Substitutions in a minibinder against a Thermoprotei exosome protein

The target is an exosome protein from Thermoprotei: MVKVMSLNFSASCHATEDVEKVKRAMLNLIPEDLRKKVSFDEQILKGHYGNPIIRLSFNLKGEDAEKTLRHIAKNIDEISKRLLNASLNLRLELPKLYLRFSKQEAYLGKIVLEDSDDIVKVVVSFSTKKTEALIKYLEKIGLI

The starting design is a minibinder of 65 residues: NSNLSPADKRKLKRLRRALRIWKKYRRKLLAVMSPDSSPAEKRQLELVEEAIEAIEEAIRKIEAQ

Co-folded model of the target and the binder:
């Protein structure tokens, strides 16, 4: 039996970006009823040339994590779903799945897979390292 | 495409970038494929081809407006 143990969300907020808009983009990826439960970690980092970057992150565990992964599966863009299915071998490092979503589209309420520098990263941790069981689970929930 | 909405322009730019990335991935797969490639490897190529076609169709729909 495959269990979703946690989801970790992270995104960078660059000096020219509004922190609250980046937080909104991240929250738009999760079910509305969970958004008030989120506690953001904010870490100030130095980018290339010394410019400040804020790293925003939060974690969902257990029942909230599984609910959220199912929410993402239900609402993911159809082309994104096909791209994920076709690249799953590149994104799985068992027991983790590494997902990257467009930060701009997320702010607009859309869940769109994107492999660029301007993304929200979602790391899914599962209870199993068995590839077949995991693929079957991902198909069952509609993520692939 | 000055007639496209700002949303469609953003989507088109994203789709064109995805297309370039996925065509590069297809090229890499084809470079290591042979008649001896496993059924799993052949299925992987099929999935990549289907993904590329989906991107191309989405682009065509936007450009046909």
């Amino acid at each position: 039996m495959v269990k979703v143990m946690s989801l970790n969300f992270s995104a960078s907020c660059h000096a020219t970006e509004d922190v609250e808009k980046v937080k909104r983009a991240m929250l738009n990826l999760i079910p509305e009823d969970l958004r008030k439960k989120v506690s953001f970690d904010e870490q100030i980092l130095k980018g290339h040339y010394g410019n400040p970057i804020i790293r925003l992150s939060f974690n969902l565990k257990g029942e909230d994590a599984e609910k959220t992964l199912r929410h993402i599966a239900k609402n993911i863009d159809e082309i994104s779903k096909r791209l994920l299915n076709a690249s799953l071998n590149l994104r799985l490092e068992l027991p983790k799945l590494y997902l990257r979503f467009s930060k701009q589209e997320a702010y607009l309420g859309k869940i769109v897979l994107e492999d660029s520098d301007d993304i929200v990263k979602v790391v899914v941790s599962f209870s199993t390292k068995k590839t077949e069981a995991l693929i079957k689970y991902l198909e069952k929930i509609g993520l692939i | 495409n000055s007639n496209l909405s700002p949303a469609d322009k953003r989507k088109l730019k994203r789709l064109r970038r995805a297309l370039r990335i996925w065509k590069k991935y297809r090229r890499k797969l084809l470079a290591v494929m042979s008649p001896d490639s496993s059924p799993a490897e052949k299925r992987q190529l099929e999935l990549v081809e289907e993904a590329i076609e989906a991107i191309e169709e989405a682009i065509r729909k936007i450009e046909a407006q």

All structures and outcomes here are computed, so statements about binding describe the predicted quality of an interface and rest on no experiment.

The first candidate carries Arg14Ile in the binder's first helix, where the arginine lies against target Val112. Predicted binding is far weaker, and the binder can no longer be placed reliably on the target. Isoleucine would ordinarily suit a valine neighbour, so this contact does not explain the result. The starting design stays.

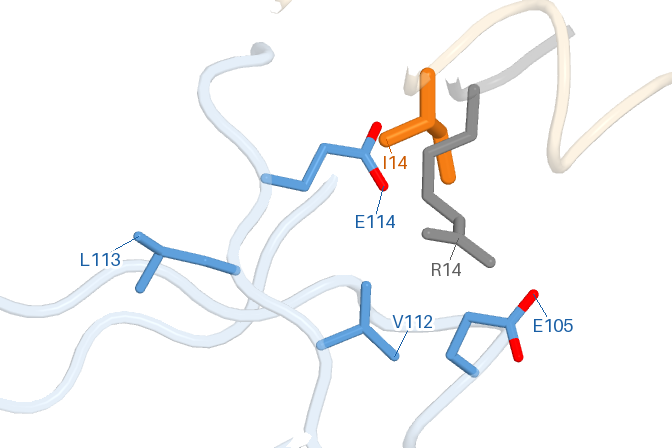
Arg14Ile is shown with the old side chain in gray, the new one in orange, and target Glu105, Val112, Leu113 and Glu114 in blue. The close-ups each come from a single predicted structure, whose polar contacts are dashed; a bond that most other predictions lack is treated as absent in the text.

The next candidate is Arg14Ile + Trp22His, which also replaces a first-helix tryptophan resting on target Leu83, Ala86 and Ser87. It scores above the starting design, and both substitutions are kept. Ile14 touches target Val112 and Glu114, while His22 touches target Leu83 and hydrogen-bonds to Ser87. Binder Arg10 and Ile21 now reach target Gln104 and Asp115 respectively, and binder Lys11 comes close to target Lys110. Since Ile14 fares badly alongside Trp22, the smaller histidine may let the helix settle differently.

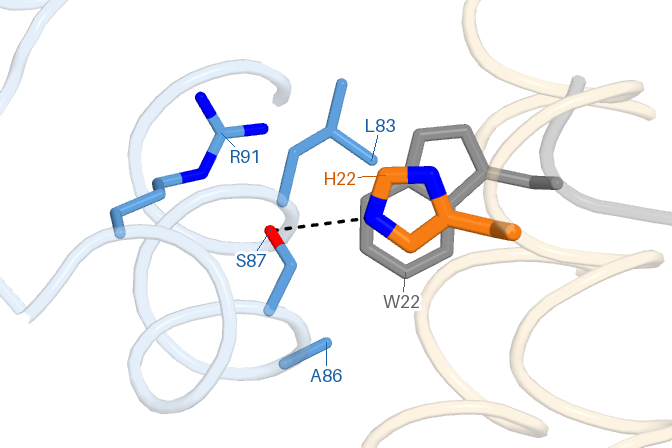
Trp22His is shown with target Leu83, Ala86, Ser87 and Arg91.

Lys11Arg changes the first-helix lysine that sits near the positive charge of target Lys110. Predicted binding is stronger, making this the best design so far. Arg11 forms a salt bridge with target Asp77. Its charge is the same, but the longer side chain probably reaches an acidic partner more easily, exchanging repulsion for attraction.

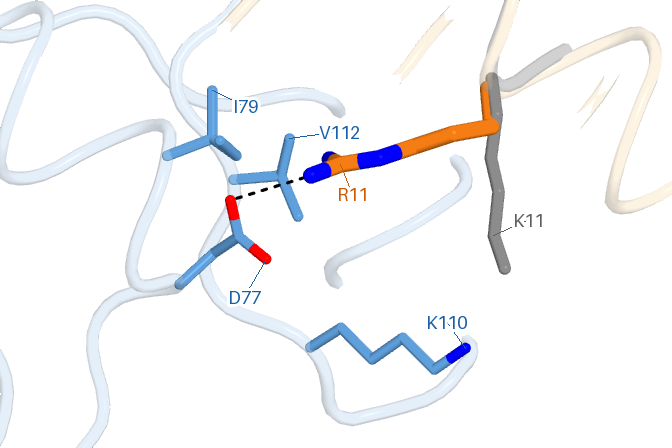
Lys11Arg is shown with target Asp77, Ile79, Lys110 and Val112.

Next door, Arg10Asn replaces an arginine that leans on target Gln104 and forms a salt bridge with Glu105. The substitution is predicted to be tolerated, but brings no gain and is not kept. Asn10 still touches target Gln104 and hydrogen-bonds to Glu105, suggesting that a neutral polar contact can stand in for the charge pair.

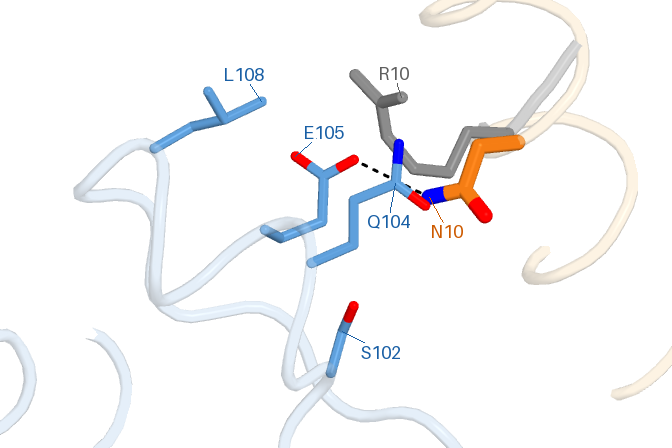
Arg10Asn appears beside target Gln104 and Glu105.

In the second helix, Leu47Tyr alters a leucine resting on target Ala86. This candidate scores far below the best design so far. Tyr47 meets the same alanine, but the hydrogen bond from binder His22 to target Ser87 is lost. The bulky ring may shift the binder enough to disturb its other helix.

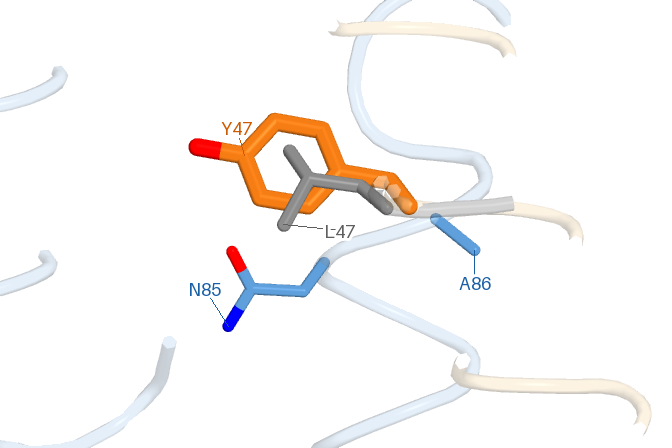
Leu47Tyr is shown with target Asn85 and Ala86.

Arg10Glu reverses the charge of the binder residue that engages target Gln104 and Glu105. Predicted binding is much weaker. Glu10 loses both contacts and lies near target Glu114, another negative charge. Because neutral asparagine is tolerated here, repulsion is a likelier cause than the missing salt bridge alone.

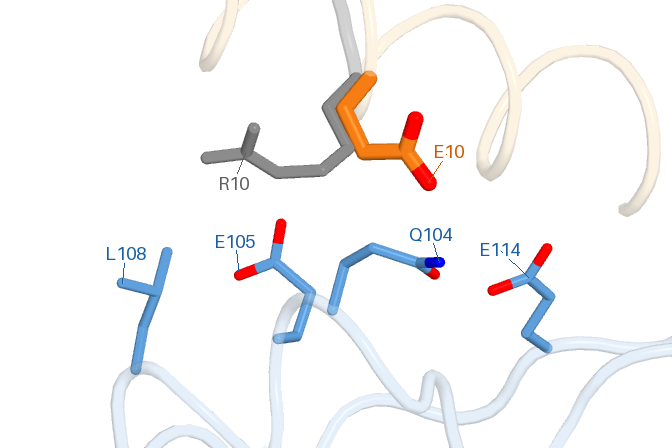
Arg10Glu is shown with target Gln104, Glu105 and Glu114.

Arg11Ala shortens the side chain that pairs with target Asp77. The substitution is predicted to be severely damaging. Ala11 makes no lasting contact with the target, as its methyl group has neither reach nor charge. This supports the idea that the salt bridge underlies arginine's advantage here.

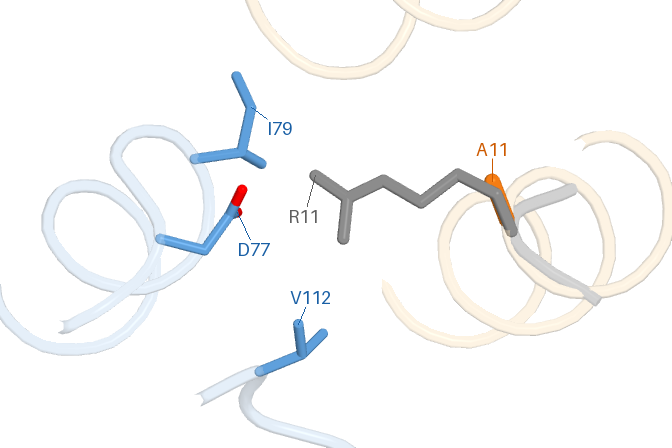
Arg11Ala appears with target Asp77, Ile79 and Val112.

Ile14Arg + Tyr25Arg changes two first-helix residues, the isoleucine against target Val112 and Glu114 and the tyrosine against target Leu90. The pair scores far below the best design so far, and no dependable bound arrangement emerges. Placing charges against nonpolar side chains may be costly, but the effect cannot be assigned to either substitution alone.

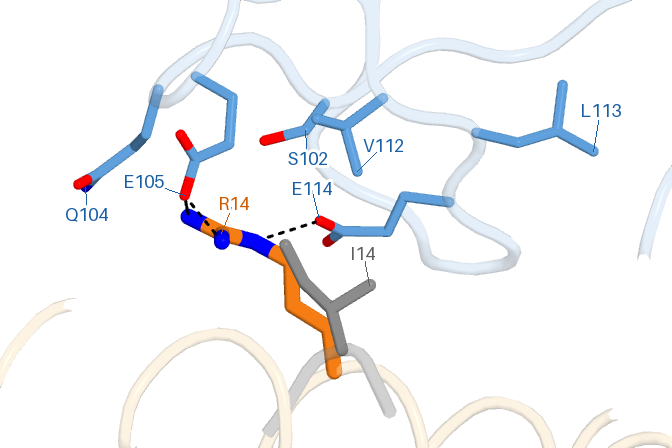
Ile14Arg is shown with target Glu105, Val112, Leu113 and Glu114.

His22Tyr replaces the histidine that touches target Leu83 and hydrogen-bonds to Ser87. It is predicted to be advantageous, and Tyr22 joins Arg11 and Ile14 in the best design so far. The ring covers target Leu83, Ala86 and Ser87, and the tyrosine hydrogen-bonds to Ser87, Arg91 and the backbone of Leu83. Binder Ile14 also reaches target Glu105, although binder Arg17, Gln44 and Val48 lose contacts with target Asp115, Asn89 and Ala86 respectively. A ring tipped with a hydroxyl plausibly suits this partly nonpolar, partly polar patch, though the gain could also come from the wider repositioning.

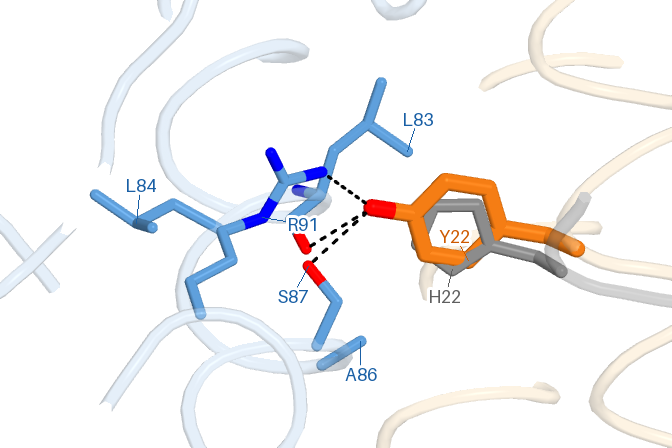
His22Tyr is shown with target Leu83, Ala86, Ser87 and Arg91.

Tyr25Val removes a ring that lies on target Leu90 and hydrogen-bonds to Asn89. Predicted binding is weaker. Val25 only grazes target Leu90, and a new contact between binder Leu47 and target Asn85 does not make up the difference. Valine is probably too short to span the gap.

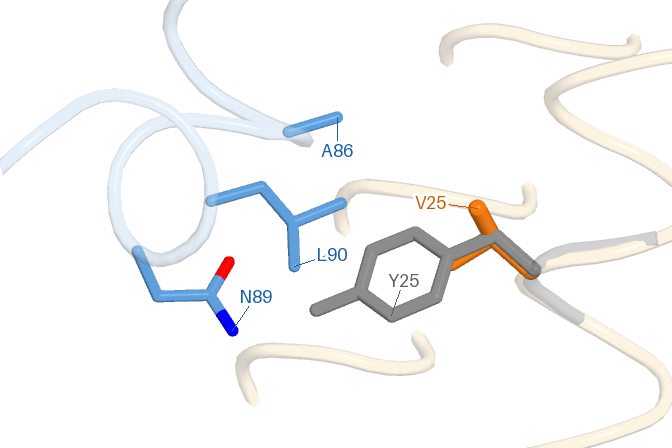
Tyr25Val appears beside target Ala86, Asn89 and Leu90.

Tyr22Val makes the same exchange at the tyrosine bonded to target Leu83, Ser87 and Arg91. The candidate scores about level with the best design so far, which keeps its tyrosine. Val22 hardly reaches target Leu83, and binder Ile55 loses its contact with that leucine. Meanwhile binder Gln44 regains a hydrogen bond to target Asn89, and binder Leu47 meets target Asn85. These gains may compensate, and the tyrosine's hydrogen bonds appear less essential than their geometry would suggest.

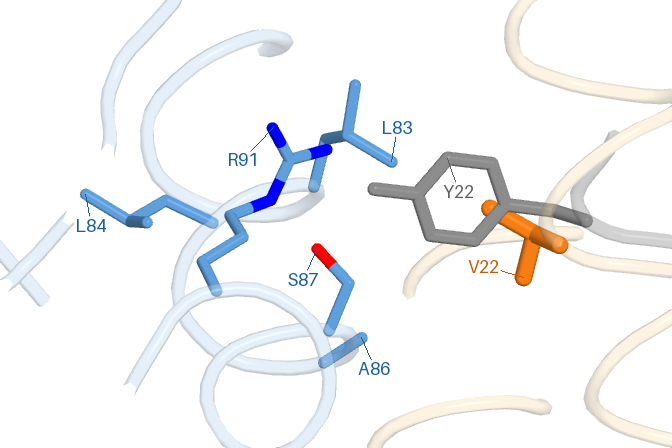
Tyr22Val is shown with target Leu83, Ala86, Ser87 and Arg91.

Arg10His again replaces the binder's partner for target Gln104 and Glu105. Predicted binding is essentially unchanged, and Arg10 stays. His10 touches both target residues and hydrogen-bonds to Gln104. Like asparagine, it seems to supply enough polar contact without bringing a negative charge to an acidic surface.

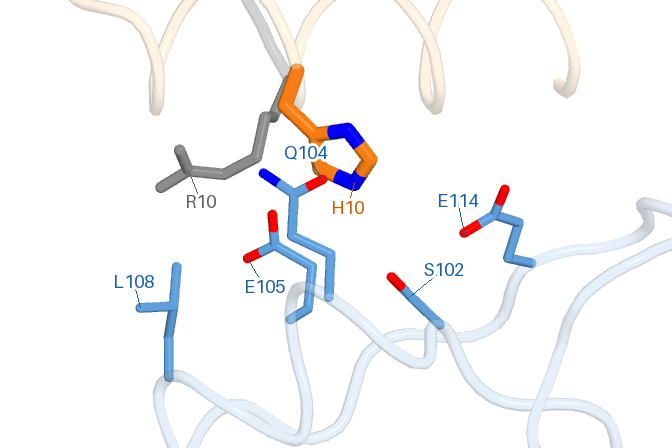
Arg10His is shown with target Gln104, Glu105 and Glu114.

In the second helix, Gln44Met replaces a glutamine that hydrogen-bonds to the backbone of target Ala86. The substitution is predicted to be damaging. Met44 merely brushes target Ala86 and Asn89. Binder Leu47 gains contact with target Asn85, but the distant salt bridge from binder Arg11 to target Asp77 disappears. Methionine is similar in length yet has no side-chain hydrogen-bond donor, so the amide may help hold the binder in register.

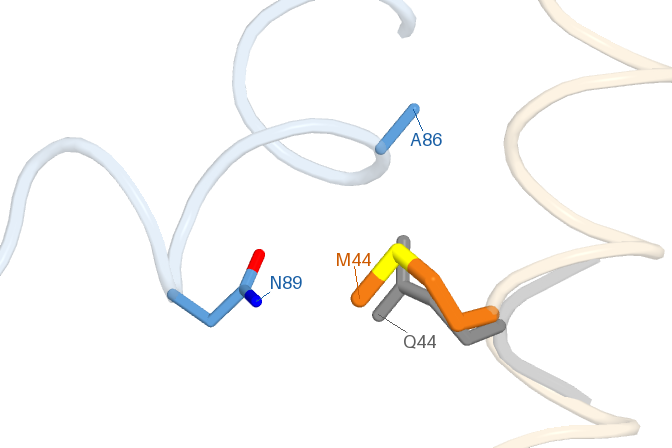
Gln44Met appears with target Ala86 and Asn89.

Gln44Lys + Leu47Phe changes two second-helix residues that contact target Ala86, one by a hydrogen bond and one by nonpolar packing. Predicted binding is far weaker, and the binder has no well-defined position on the target. Disturbing both contacts may unseat this helix, though the pair does not reveal each substitution's share.

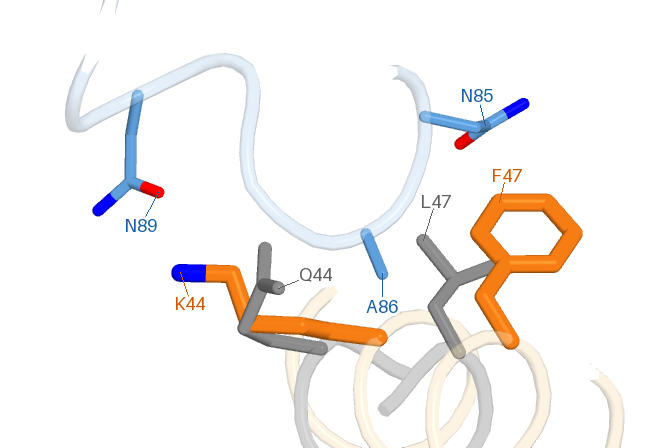
Gln44Lys + Leu47Phe is shown with target Asn85, Ala86 and Asn89.

Ile21Glu + Tyr25Phe alters a first-helix isoleucine that skims target Asp115, along with the tyrosine that meets target Asn89 and Leu90. The pair is predicted to be tolerated and is not carried forward. Glu21 has no persistent target contact, while Phe25 lies against target Ser87 and Leu90 without the hydrogen bond to Asn89. Binder Leu47 also touches target Asn85. Taken with Tyr25Val, this suggests that the ring matters more than its hydroxyl, although the paired substitutions could offset each other.

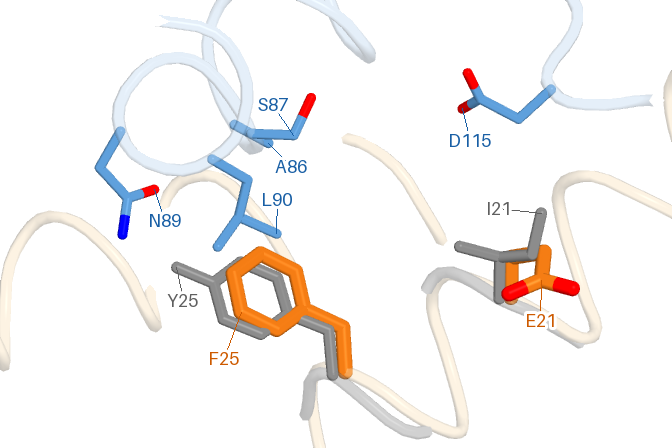
Ile21Glu + Tyr25Phe is shown with target Ser87, Asn89, Leu90 and Asp115.

Leu47Phe now changes the leucine on target Ala86 by itself. It scores below the best design so far. Phe47 still touches that alanine, so the contacts offer little explanation, but the losses with both tyrosine and phenylalanine suggest that aromatic rings fit poorly here. The drop is smaller than with Gln44Lys + Leu47Phe, implying that the lysine adds harm in that pair.

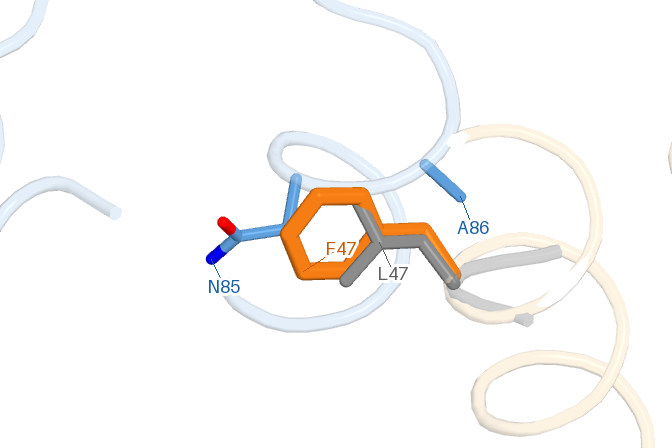
Leu47Phe appears beside target Asn85 and Ala86.

Ala18Lys lengthens a small first-helix residue that only just reaches target Leu83. The substitution is predicted to be highly damaging. Lys18 lies against target Leu83 and hydrogen-bonds to the backbone of Leu113. However, binder Arg10 loses target Gln104, and binder Ile14 loses target Glu105 and Val112. The long side chain probably acts as a wedge, making its own contacts at its neighbours' expense.

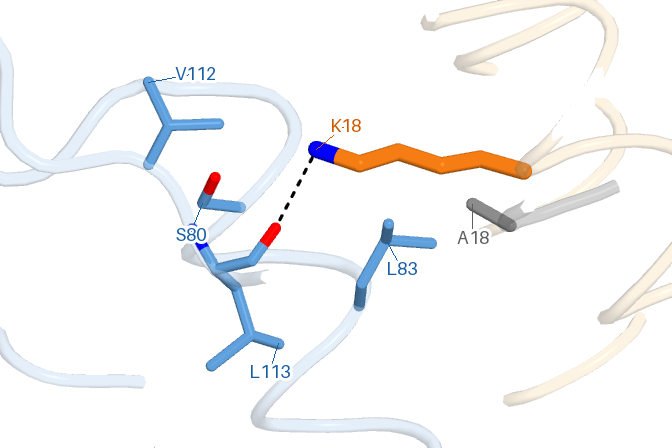
Ala18Lys is shown with target Ser80, Leu83, Val112 and Leu113.

Glu46Arg reverses the charge of a second-helix residue with no regular target partner. Predicted binding is about the same, and Glu46 is retained. Arg46 finds no partner either, which likely explains why charge matters so little here.

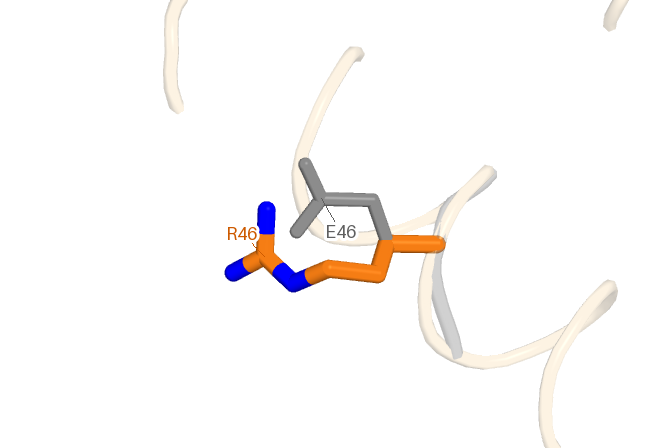
Glu46Arg is shown with no target residue near enough to draw.

Arg17Thr shortens a first-helix arginine that rests on target Ser116. The candidate scores on a par with the best design so far and is not adopted. Thr17 lightly touches target Asp115, and binder Ile14 loses its contact with target Glu105. Neither lost contact seems to contribute much.

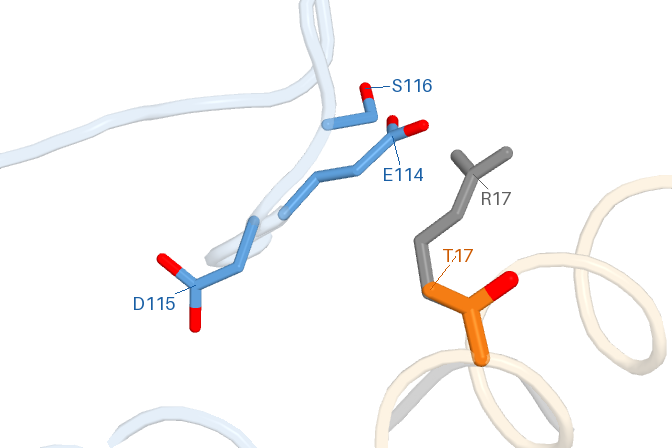
Arg17Thr appears with target Glu114, Asp115 and Ser116.

The best design overall carries Lys11Arg + Arg14Ile + Trp22Tyr. Its interface is modelled with confidence, and its predicted binding is far stronger than that of the starting design. Its sequence is: NSNLSPADKRRLKILRRALRIYKKYRRKLLAVMSPDSSPAEKRQLELVEEAIEAIEEAIRKIEAQ

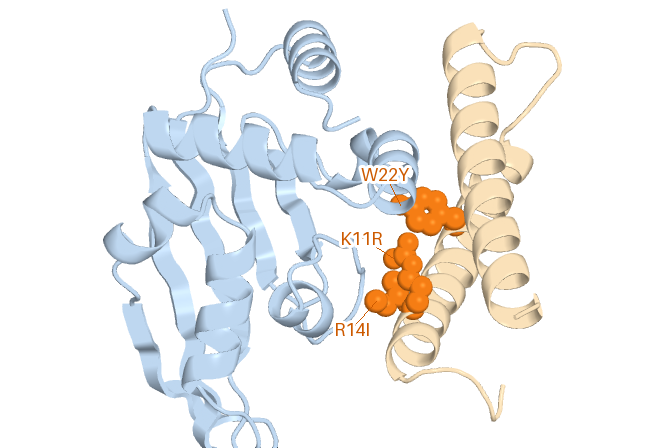
The final complex is shown with the target in pale blue, the binder in pale orange, and the side chains that differ from the start as orange spheres.

Against this target, the predictions favor a first helix with arginine at position 11 to pair with target Asp77, and a polar, non-acidic residue at 10 to meet target Gln104 and Glu105. Isoleucine at 14 fits against target Val112 and Glu114, provided binder position 22 is not tryptophan. Tyrosine at 22 suits the patch around target Leu83 and Ser87, though valine does about as well, and binder position 25 appears to need an aromatic ring over target Leu90. On the second helix, the predictions favor glutamine at 44 and leucine at 47 against target Ala86, while binder Ile55 and Ala58 add nonpolar contacts with target Leu83 and Ile79.

Binder positions 17 and 46 look permissive. The choices predicted to weaken binding are a negative charge at binder position 10, alanine at 11, a long side chain such as lysine at 18, a short one such as valine at 25, loss of the amide at 44, and an aromatic ring at 47.